Target: clindamycin resistance transfer factor BtgA, from Bacteroidales (the sequence may be one domain of it).

Target sequence: MQNNSRKTIFTTISIDKETALLVDKICKRYSLKKSEVVKLAFRYLYKAHINPADAPESVKSELSKINKRQDDIIRFIRHYEEEKLNSMIRTSHAITVRFEKVVIELYNLVSSEISSSRDLQSNVLKKVSEKFNEHADVINNHAKQINSLSQTQQRNTKKLLKLISLYSELATVE

Starting design, an 82-residue minibinder: SLEEYLKALQDLVKFYREAAKAFDKAIKNGSPEEKKKLLKEALKLHREHAKAVSKAGKAYAKENKKKNEKLIKKLKKARKKA

Here is the predicted structure of the unmutated complex.
């Protein structure tokens, strides 16, 4: 057994009246002695590495900034779904419906001209061929745009999965 | 699925280009009855492809919406726990 010859040495700190009142209020609120409050408060500042002269940004403020960015990403995904992706899917359907009406009209024109002139039928059929190629180009470009939009959405999904992982880690650390 | 929707669109493009080639040949070598028959067949095939595009597009839109809603709910749940 070690014999400890040292005694606890107490010192004094001069504080103004305003500070003394704050100490008293804290002591009354939590039913603590002044010495306990002072000891615990300084232990907390030391362990937390808090510089009392600094005004550090609160954890709540930093979480609020992160949550705002997350909300912006969610809004972007919903906007892309409604404004870009779903609109483009509806547009491809509308293109096929409108084109069907044009083909029907041209078929009727060819059918009605069968007995009149070979040149008229050939001119109409040439126009039909041109329209089929034009609409092939439109649909092909539309398919490319849908694929590009899907790749953008995939990248945004990856960002959200990283945020989910971060939040899960934060919940376990606390 | 997106793959099925893109395939339906690509099949439609392929059909339009093949139909255009068939029309061009009929201009040079086709009888009036062959031209009329070719347009009738093209209309039939167009309707089949248009149905496939519409069905695949609607299926993809539902799948994508459901996937995004699940992901957003999962994120909000994880945020609330943190």
């Amino acid at each position: 057994m070690q014999n400890n010859s040292r005694k606890t040495i107490f010192t004094t700190i001069s504080i103004d009246k305003e500070t003394a009142l704050l100490v008293d209020k804290i002591c009354k609120r939590y039913s603590l002695k002044k010495s306990e409050v002072v000891k615990l408060a300084f232990r907390y500042l030391y362990k937390a590495h808090i510089n009392p002269a600094d005004a550090p940004e609160s954890v709540k403020s930093e979480l609020s900034k992160i949550n705002k960015r997350q909300d912006d990403i969610i809004r972007f995904i919903r906007h892309y779904e409604e404004e870009k992706l779903n609109s483009m899917i509806r547009t491809s359907h509308a293109i096929t419906v409108r084109f069907e009406k044009v083909v029907i009209e041209l078929y009727n024109l060819v059918s009605s001209e069968i007995s009149s002139s070979r040149d008229l039928q050939s001119n109409v059929l040439k126009k039909v061929s041109e329209k089929f190629n034009e609409h092939a180009d439109v649909i092909n470009n539309h398919a490319k745009q849908i694929n590009s939009l899907s790749q953008t959405q995939q990248r945004n999904t990856k960002k959200l999965l990283k945020l989910i992982s971060l939040y899960s880690e934060l919940a376990t650390v606390e | 699925s997106l793959e099925e929707y893109l395939k339906a669109l690509q099949d439609l493009v392929k059909f339009y280009r093949e139909a255009a080639k068939a029309f061009d040949k009929a201009i040079k070598n086709g009888s009036p009855e062959e031209k009329k028959k070719l347009l009738k067949e093209a209309l039939k095939l167009h309707r089949e492809h248009a149905k496939a595009v519409s069905k695949a597009g609607k299926a993809y839109a539902k799948e994508n919406k459901k996937k995004n809603e699940k992901l957003i709910k999962k994120l909000k749940k994880a945020r609330k726990k943190a």

Nothing here was measured at the bench: the structures, contacts and effects on binding are all computed predictions.

## Step 1: Y16W + A78F

Together, Y16W in helix 1 and A78F in helix 2 are predicted to destabilize the complex, so the working design keeps Y16 and A78. Y16 lies against the target's F99, F132, H135 and A136. W16 holds all four and adds I95 and I139, while F78 adds I164 and S168 to the Y167 contact that A78 already has. Nearby, though, the binder's L12 loses I139, F15 loses F132 and F23 loses L125. The added bulk may crowd these neighbors, but the pair can't be separated.

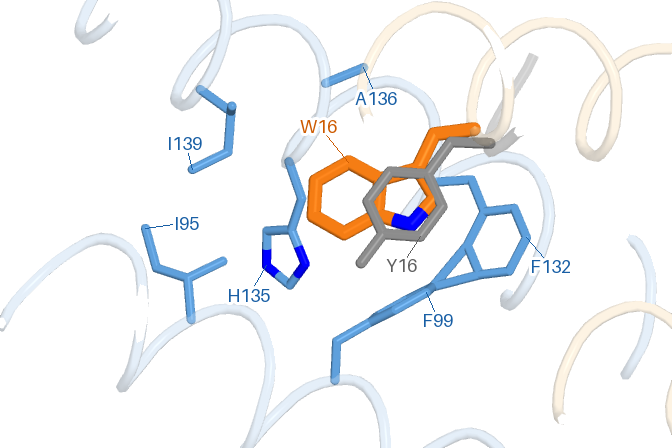
Y16W with the target's I95, F99, F132, H135, A136 and I139; the old side chain is gray, the new one orange and the target blue. Dashes in these pictures mark polar contacts in a single prediction; the discussion ignores those that don't recur across predictions.

## Step 2: Y5L + H46E

The swaps Y5L (helix 1) and H46E (helix 2) leave predicted binding about where it was, and the working design stays unchanged. Y5 touches the target's I89 and I146 and hydrogen-bonds to S92; L5 keeps the two greasy contacts and gives up the hydrogen bond. H46 hydrogen-bonds to the backbone of T96 and also touches E100, whereas E46 touches only T96. Losing E100 is unsurprising, since two glutamates carry like charges. Why these losses cost so little overall is not clear from the contacts.

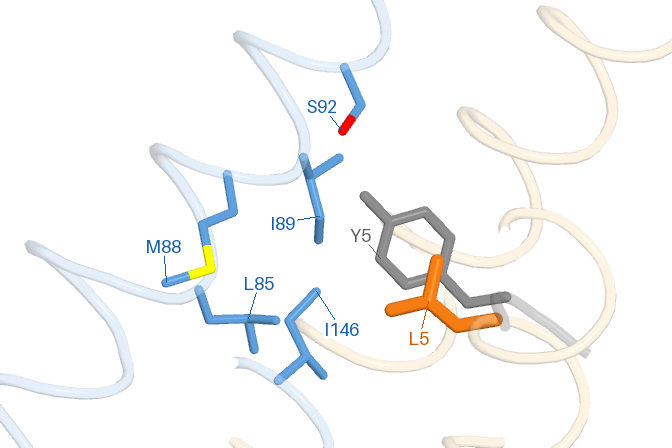
Y5L with the target's L85, M88, I89, S92 and I146.

## Step 3: K36L + Y60F

With K36L and Y60F, both in helix 2, the design underperforms in silico, and neither swap is kept. In the working design, K36 rests on the target's Y107 and I114, and Y60 on L85 and I89. The model can't place the two new side chains with confidence, so there are no reliable new contacts to compare. L36 gives up a positive charge and F60 gives up only a hydroxyl, but which of these matters, if either does, stays open.

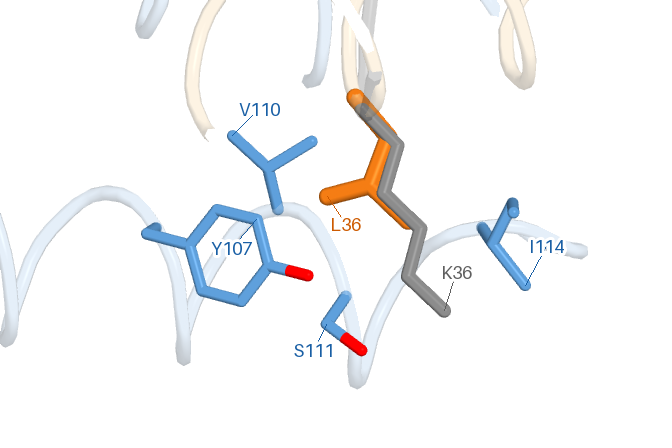
K36L with the target's Y107, V110, S111 and I114.

## Step 4: A19V + A82E

A19V, in helix 1, and A82E, at the binder's far end, come out as destabilizing in the prediction; A19 and A82 remain. V19 still meets the target's F132, as A19 does. At the other site, A82 touches Y167, while E82 finds no lasting partner on the target. A charged side chain probably gains little beside this aromatic ring. Other contacts slip as well: F15 loses F132, L39 loses L125 and R79 loses Q70.

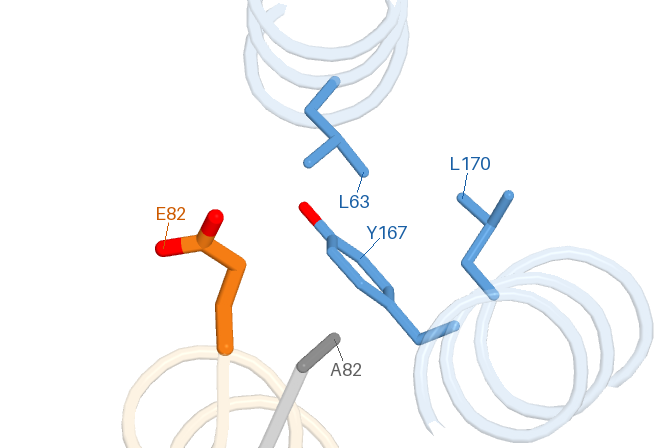
A82E with the target's L63, Y167 and L170.

## Step 5: I27L + L75V

Swapping I27L in helix 1 and L75V in helix 2 gives a design that underperforms the working one in silico, so both original residues stay. L27 keeps I27's contacts with the target's L125 and K126 and adds S122. L75 sits in a largely greasy pocket of Q70, I74, L160, L163, I164 and Y167. V75 no longer reaches L163 or Y167, probably because valine is smaller. That is a plausible source of the loss, though I27L was not tested apart from it.

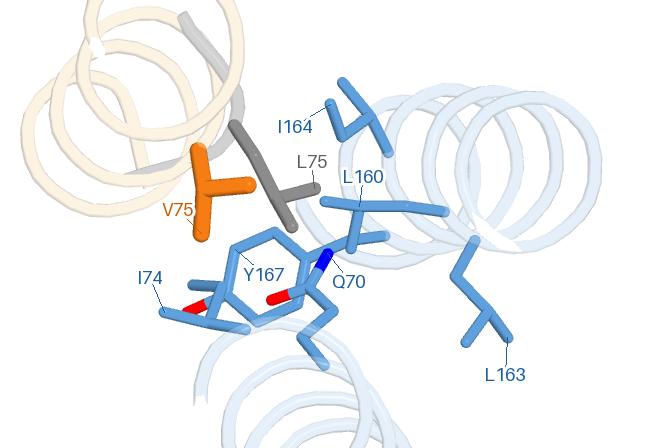
L75V with the target's Q70, I74, L160, L163, I164 and Y167.

## Step 6: K35Q + A50M

K35Q and A50M, both in helix 2, are predicted to stabilize the complex, and the working design now carries Q35 and M50. K35 hydrogen-bonds to the target's S122; Q35 bonds to Q121 instead, and both touch L125. A50 meets only T96, while M50 also touches H93 and V97, as expected of a longer, greasy side chain. Elsewhere, Y5 gains a hydrogen bond to H142 and the backbone of G30 gains one to R118, while H46 loses its bond to the backbone of T96. The credit can't be divided between the two swaps.

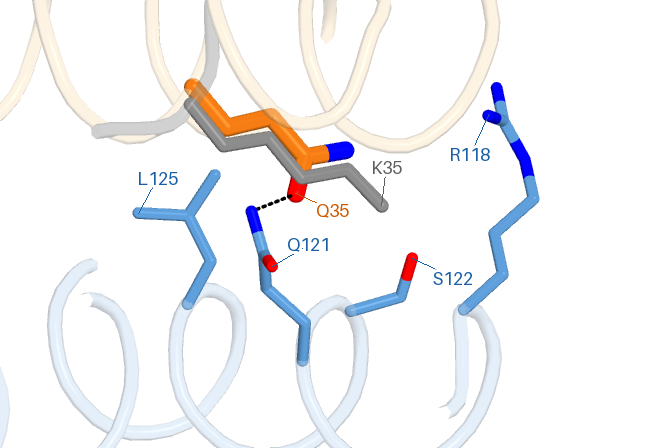
K35Q with the target's R118, Q121, S122 and L125.

## Step 7: V13W + R17G

V13W and R17G, one helical turn apart in helix 1, are predicted to weaken binding by a wide margin; V13 and R17 stay. W13 keeps the target's I139 and N140 and adds A136 and A143. R17 has more to lose: it forms a salt bridge with D137, hydrogen-bonds to N133 and touches A136. G17 only grazes N133 and A136. Having no side chain, glycine can't replace that charge pairing, which probably accounts for part of the drop.

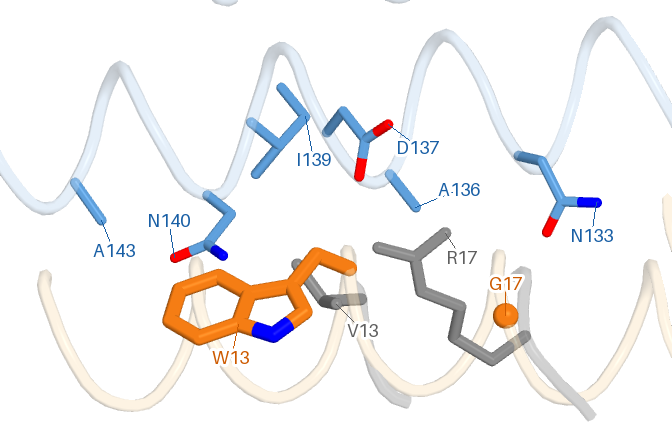
V13W and R17G with the target's N133, A136, D137, I139, N140 and A143.

## Step 8: R17L + K36F

Next come R17L in helix 1 and K36F in helix 2, a pair that underperforms the working design in silico and is not carried forward. L17 still touches the target's A136 but loses N133 and the salt bridge with D137, as an uncharged side chain must. K36 now lies along V110, S111 and Q121; F36 leaves all three and meets Y107. Either swap could be behind the result.

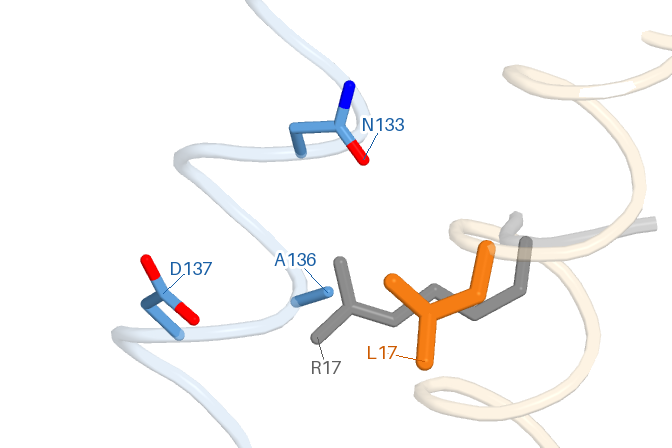
R17L with the target's N133, A136 and D137.

## Step 9: Y60K + R79V

For Y60K and R79V, both in helix 2, the predicted effect is strongly destabilizing, and the working design keeps Y60 and R79. Y60 touches the target's L85, and K60 settles on nothing. R79 forms a salt bridge with D71, hydrogen-bonds to N67 and rests on Y167; V79 holds none of these. Valine has no charge to offer D71, a likely part of the penalty. The whole binder also shifts on the target, so the other lost contacts, such as Y5 with H142, can't be pinned on one residue.

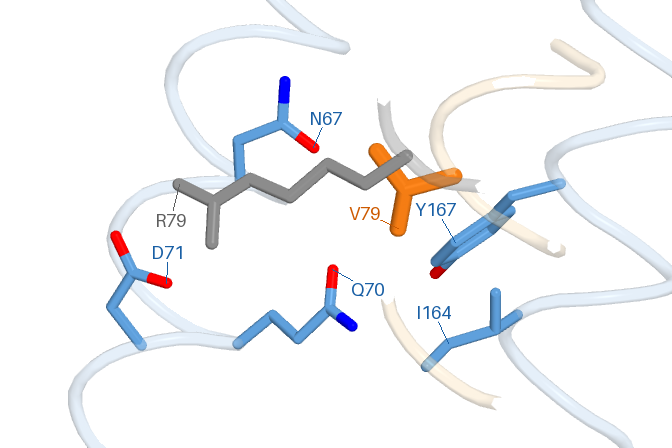
R79V with the target's N67, Q70, D71, I164 and Y167.

## Step 10: R17H + K40M

R17H in helix 1, joined by K40M in helix 2, is predicted to destabilize the complex, and the working design holds on to R17 and K40. H17 keeps a hydrogen bond to the target's N133 and its contact with A136, but not the salt bridge with D137. Histidine is shorter than arginine and mostly uncharged at neutral pH, which fits that loss. K40 rests on Y107, which M40 only just meets. Position 17 has now lost ground as glycine, leucine and histidine, each time alongside another swap.

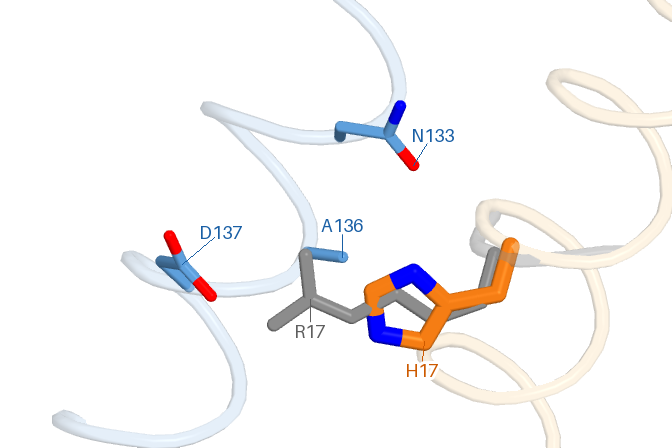
R17H with the target's N133, A136 and D137.

## Step 11: L39W + K74V

With L39W and K74V in helix 2, predicted binding gets worse, so L39 and K74 stay in place. L39 sits against the target's Y107 and V128. W39 keeps Y107, gains V103 and I104, and loses V128, so the larger ring appears to redirect the contact more than extend it. K74 lies on I164, and V74 makes only a faint touch there. K36, K40 and A42 each lose a contact too.

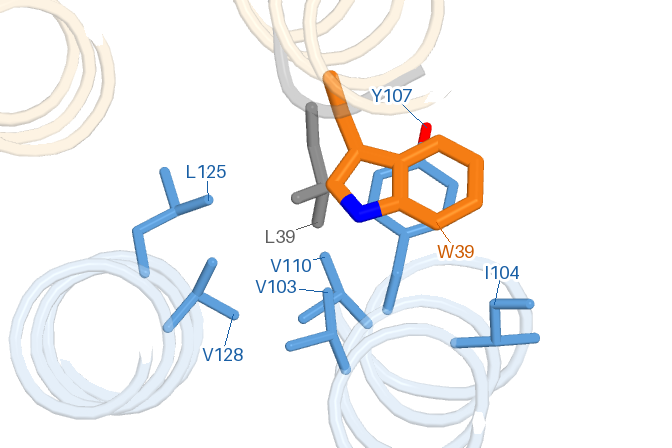
L39W with the target's V103, I104, Y107, V110, L125 and V128.

## Step 12: I27F + Q35T

The swaps I27F (helix 1) and Q35T (helix 2) make a design that falls far behind the working one in silico, and both are dropped. F27 keeps the target's L125 and K126 and adds S122. T35 still touches L125 but loses the hydrogen bond to Q121, probably because threonine is shorter than glutamine. Y5 and L9 also lose H142, while L39 gains L106 and V110. These modest changes don't fully explain so large a drop.

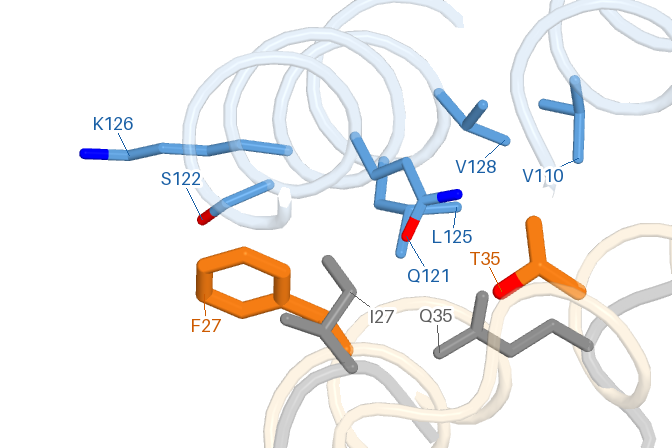
I27F and Q35T with the target's V110, Q121, S122, L125, K126 and V128.

## Step 13: L2I + G30D

L2I, near the start of helix 1, and G30D, in the loop between the helices, are predicted to destabilize the complex; L2 and G30 remain. I2 touches the target's S150 just as L2 does. The backbone of G30 hydrogen-bonds to R118, and D30 replaces that with a salt bridge to the same residue. Opposite charges should attract, yet the gain evidently doesn't cover the rest: Y5 and L9 lose H142, and the backbone of P32 loses Q121.

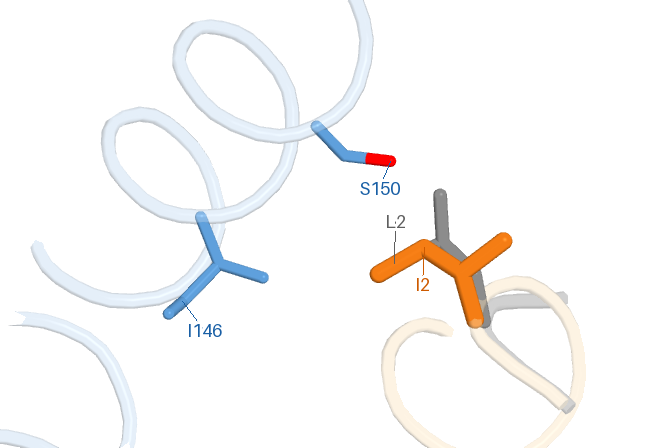
L2I with the target's I146 and S150.

## Step 14: L43F + K76E

L43F and K76E, both in helix 2, underperform in silico, and the working design goes on with L43 and K76. L43 touches the target's V103, I104 and Y107; F43 loses Y107 despite its larger ring. K76 sits near R78, a like charge, so a glutamate might be expected to help, but E76 only brushes Q70. K36, L39 and K40 each lose a contact as well. The contacts don't show which swap does the harm.

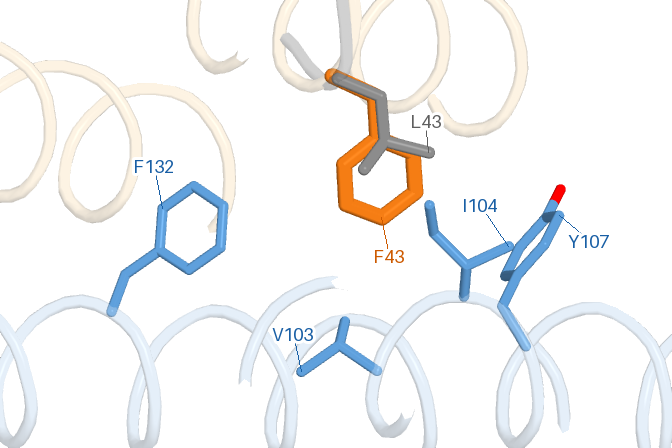
L43F with the target's V103, I104, Y107 and F132.

## Step 15: L12S + P32L

L12S in helix 1 and P32L at the start of helix 2 give a design that outperforms the working one in silico, and both are carried forward. L12 touches the target's I139, and S12 has no lasting contact. P32 meets the target only through a backbone hydrogen bond to Q121. L32 keeps that bond and lays its side chain on R118 and Q121, a gain that may outweigh the loss at position 12. The swaps were not tested separately, so this remains a guess.

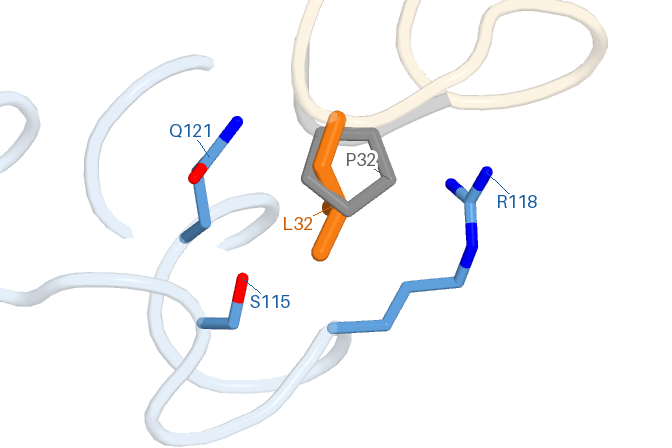
P32L with the target's S115, R118 and Q121.

## The best design

The best design overall is the one from step 15, with S12, L32, Q35 and M50. It is predicted to bind far better than the start.

Final design: SLEEYLKALQDSVKFYREAAKAFDKAIKNGSLEEQKKLLKEALKLHREHMKAVSKAGKAYAKENKKKNEKLIKKLKKARKKA

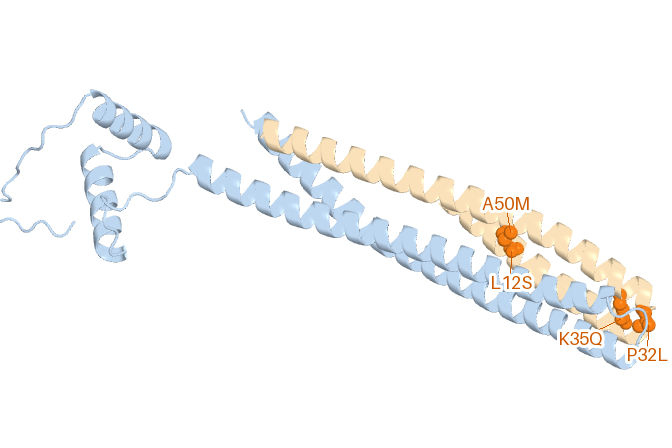
The whole final complex, with the target in pale blue, the binder in pale orange and the side chains that differ from the start as orange spheres.

## What this target wants from a binder

The predictions favor a greasy core with charged anchors around it. In helix 1, Y16 suits the target's F99 and F132, and I27 suits L125. In helix 2, L39 and L43 serve the patch around V103, I104 and Y107, and L75 fills the pocket around I74, I164 and Y167. Every swap tried at these five positions did worse, whether larger, smaller or similar in size, though always with a partner.

Position 17 calls for a long, positive side chain to pair with D137, and position 79 for one to pair with D71. The evidence is broader at 17, where three replacements failed, than at 79, where only one was tried.

At position 35, glutamine looks better than lysine or threonine. Methionine at 50 and leucine at 32 came in with the two gains, so longer greasy side chains seem welcome there. Positions 5, 46 and 12 look more tolerant.

What to avoid, on these predictions: a negative charge at position 82 beside Y167, replacing G30 in the loop, and swapping K36 or Y60, each of which did worse in two different pairs. Nor should added contacts be taken as proof of a gain: W16, W13 and F27 all touched more of the target in designs that were predicted to bind worse.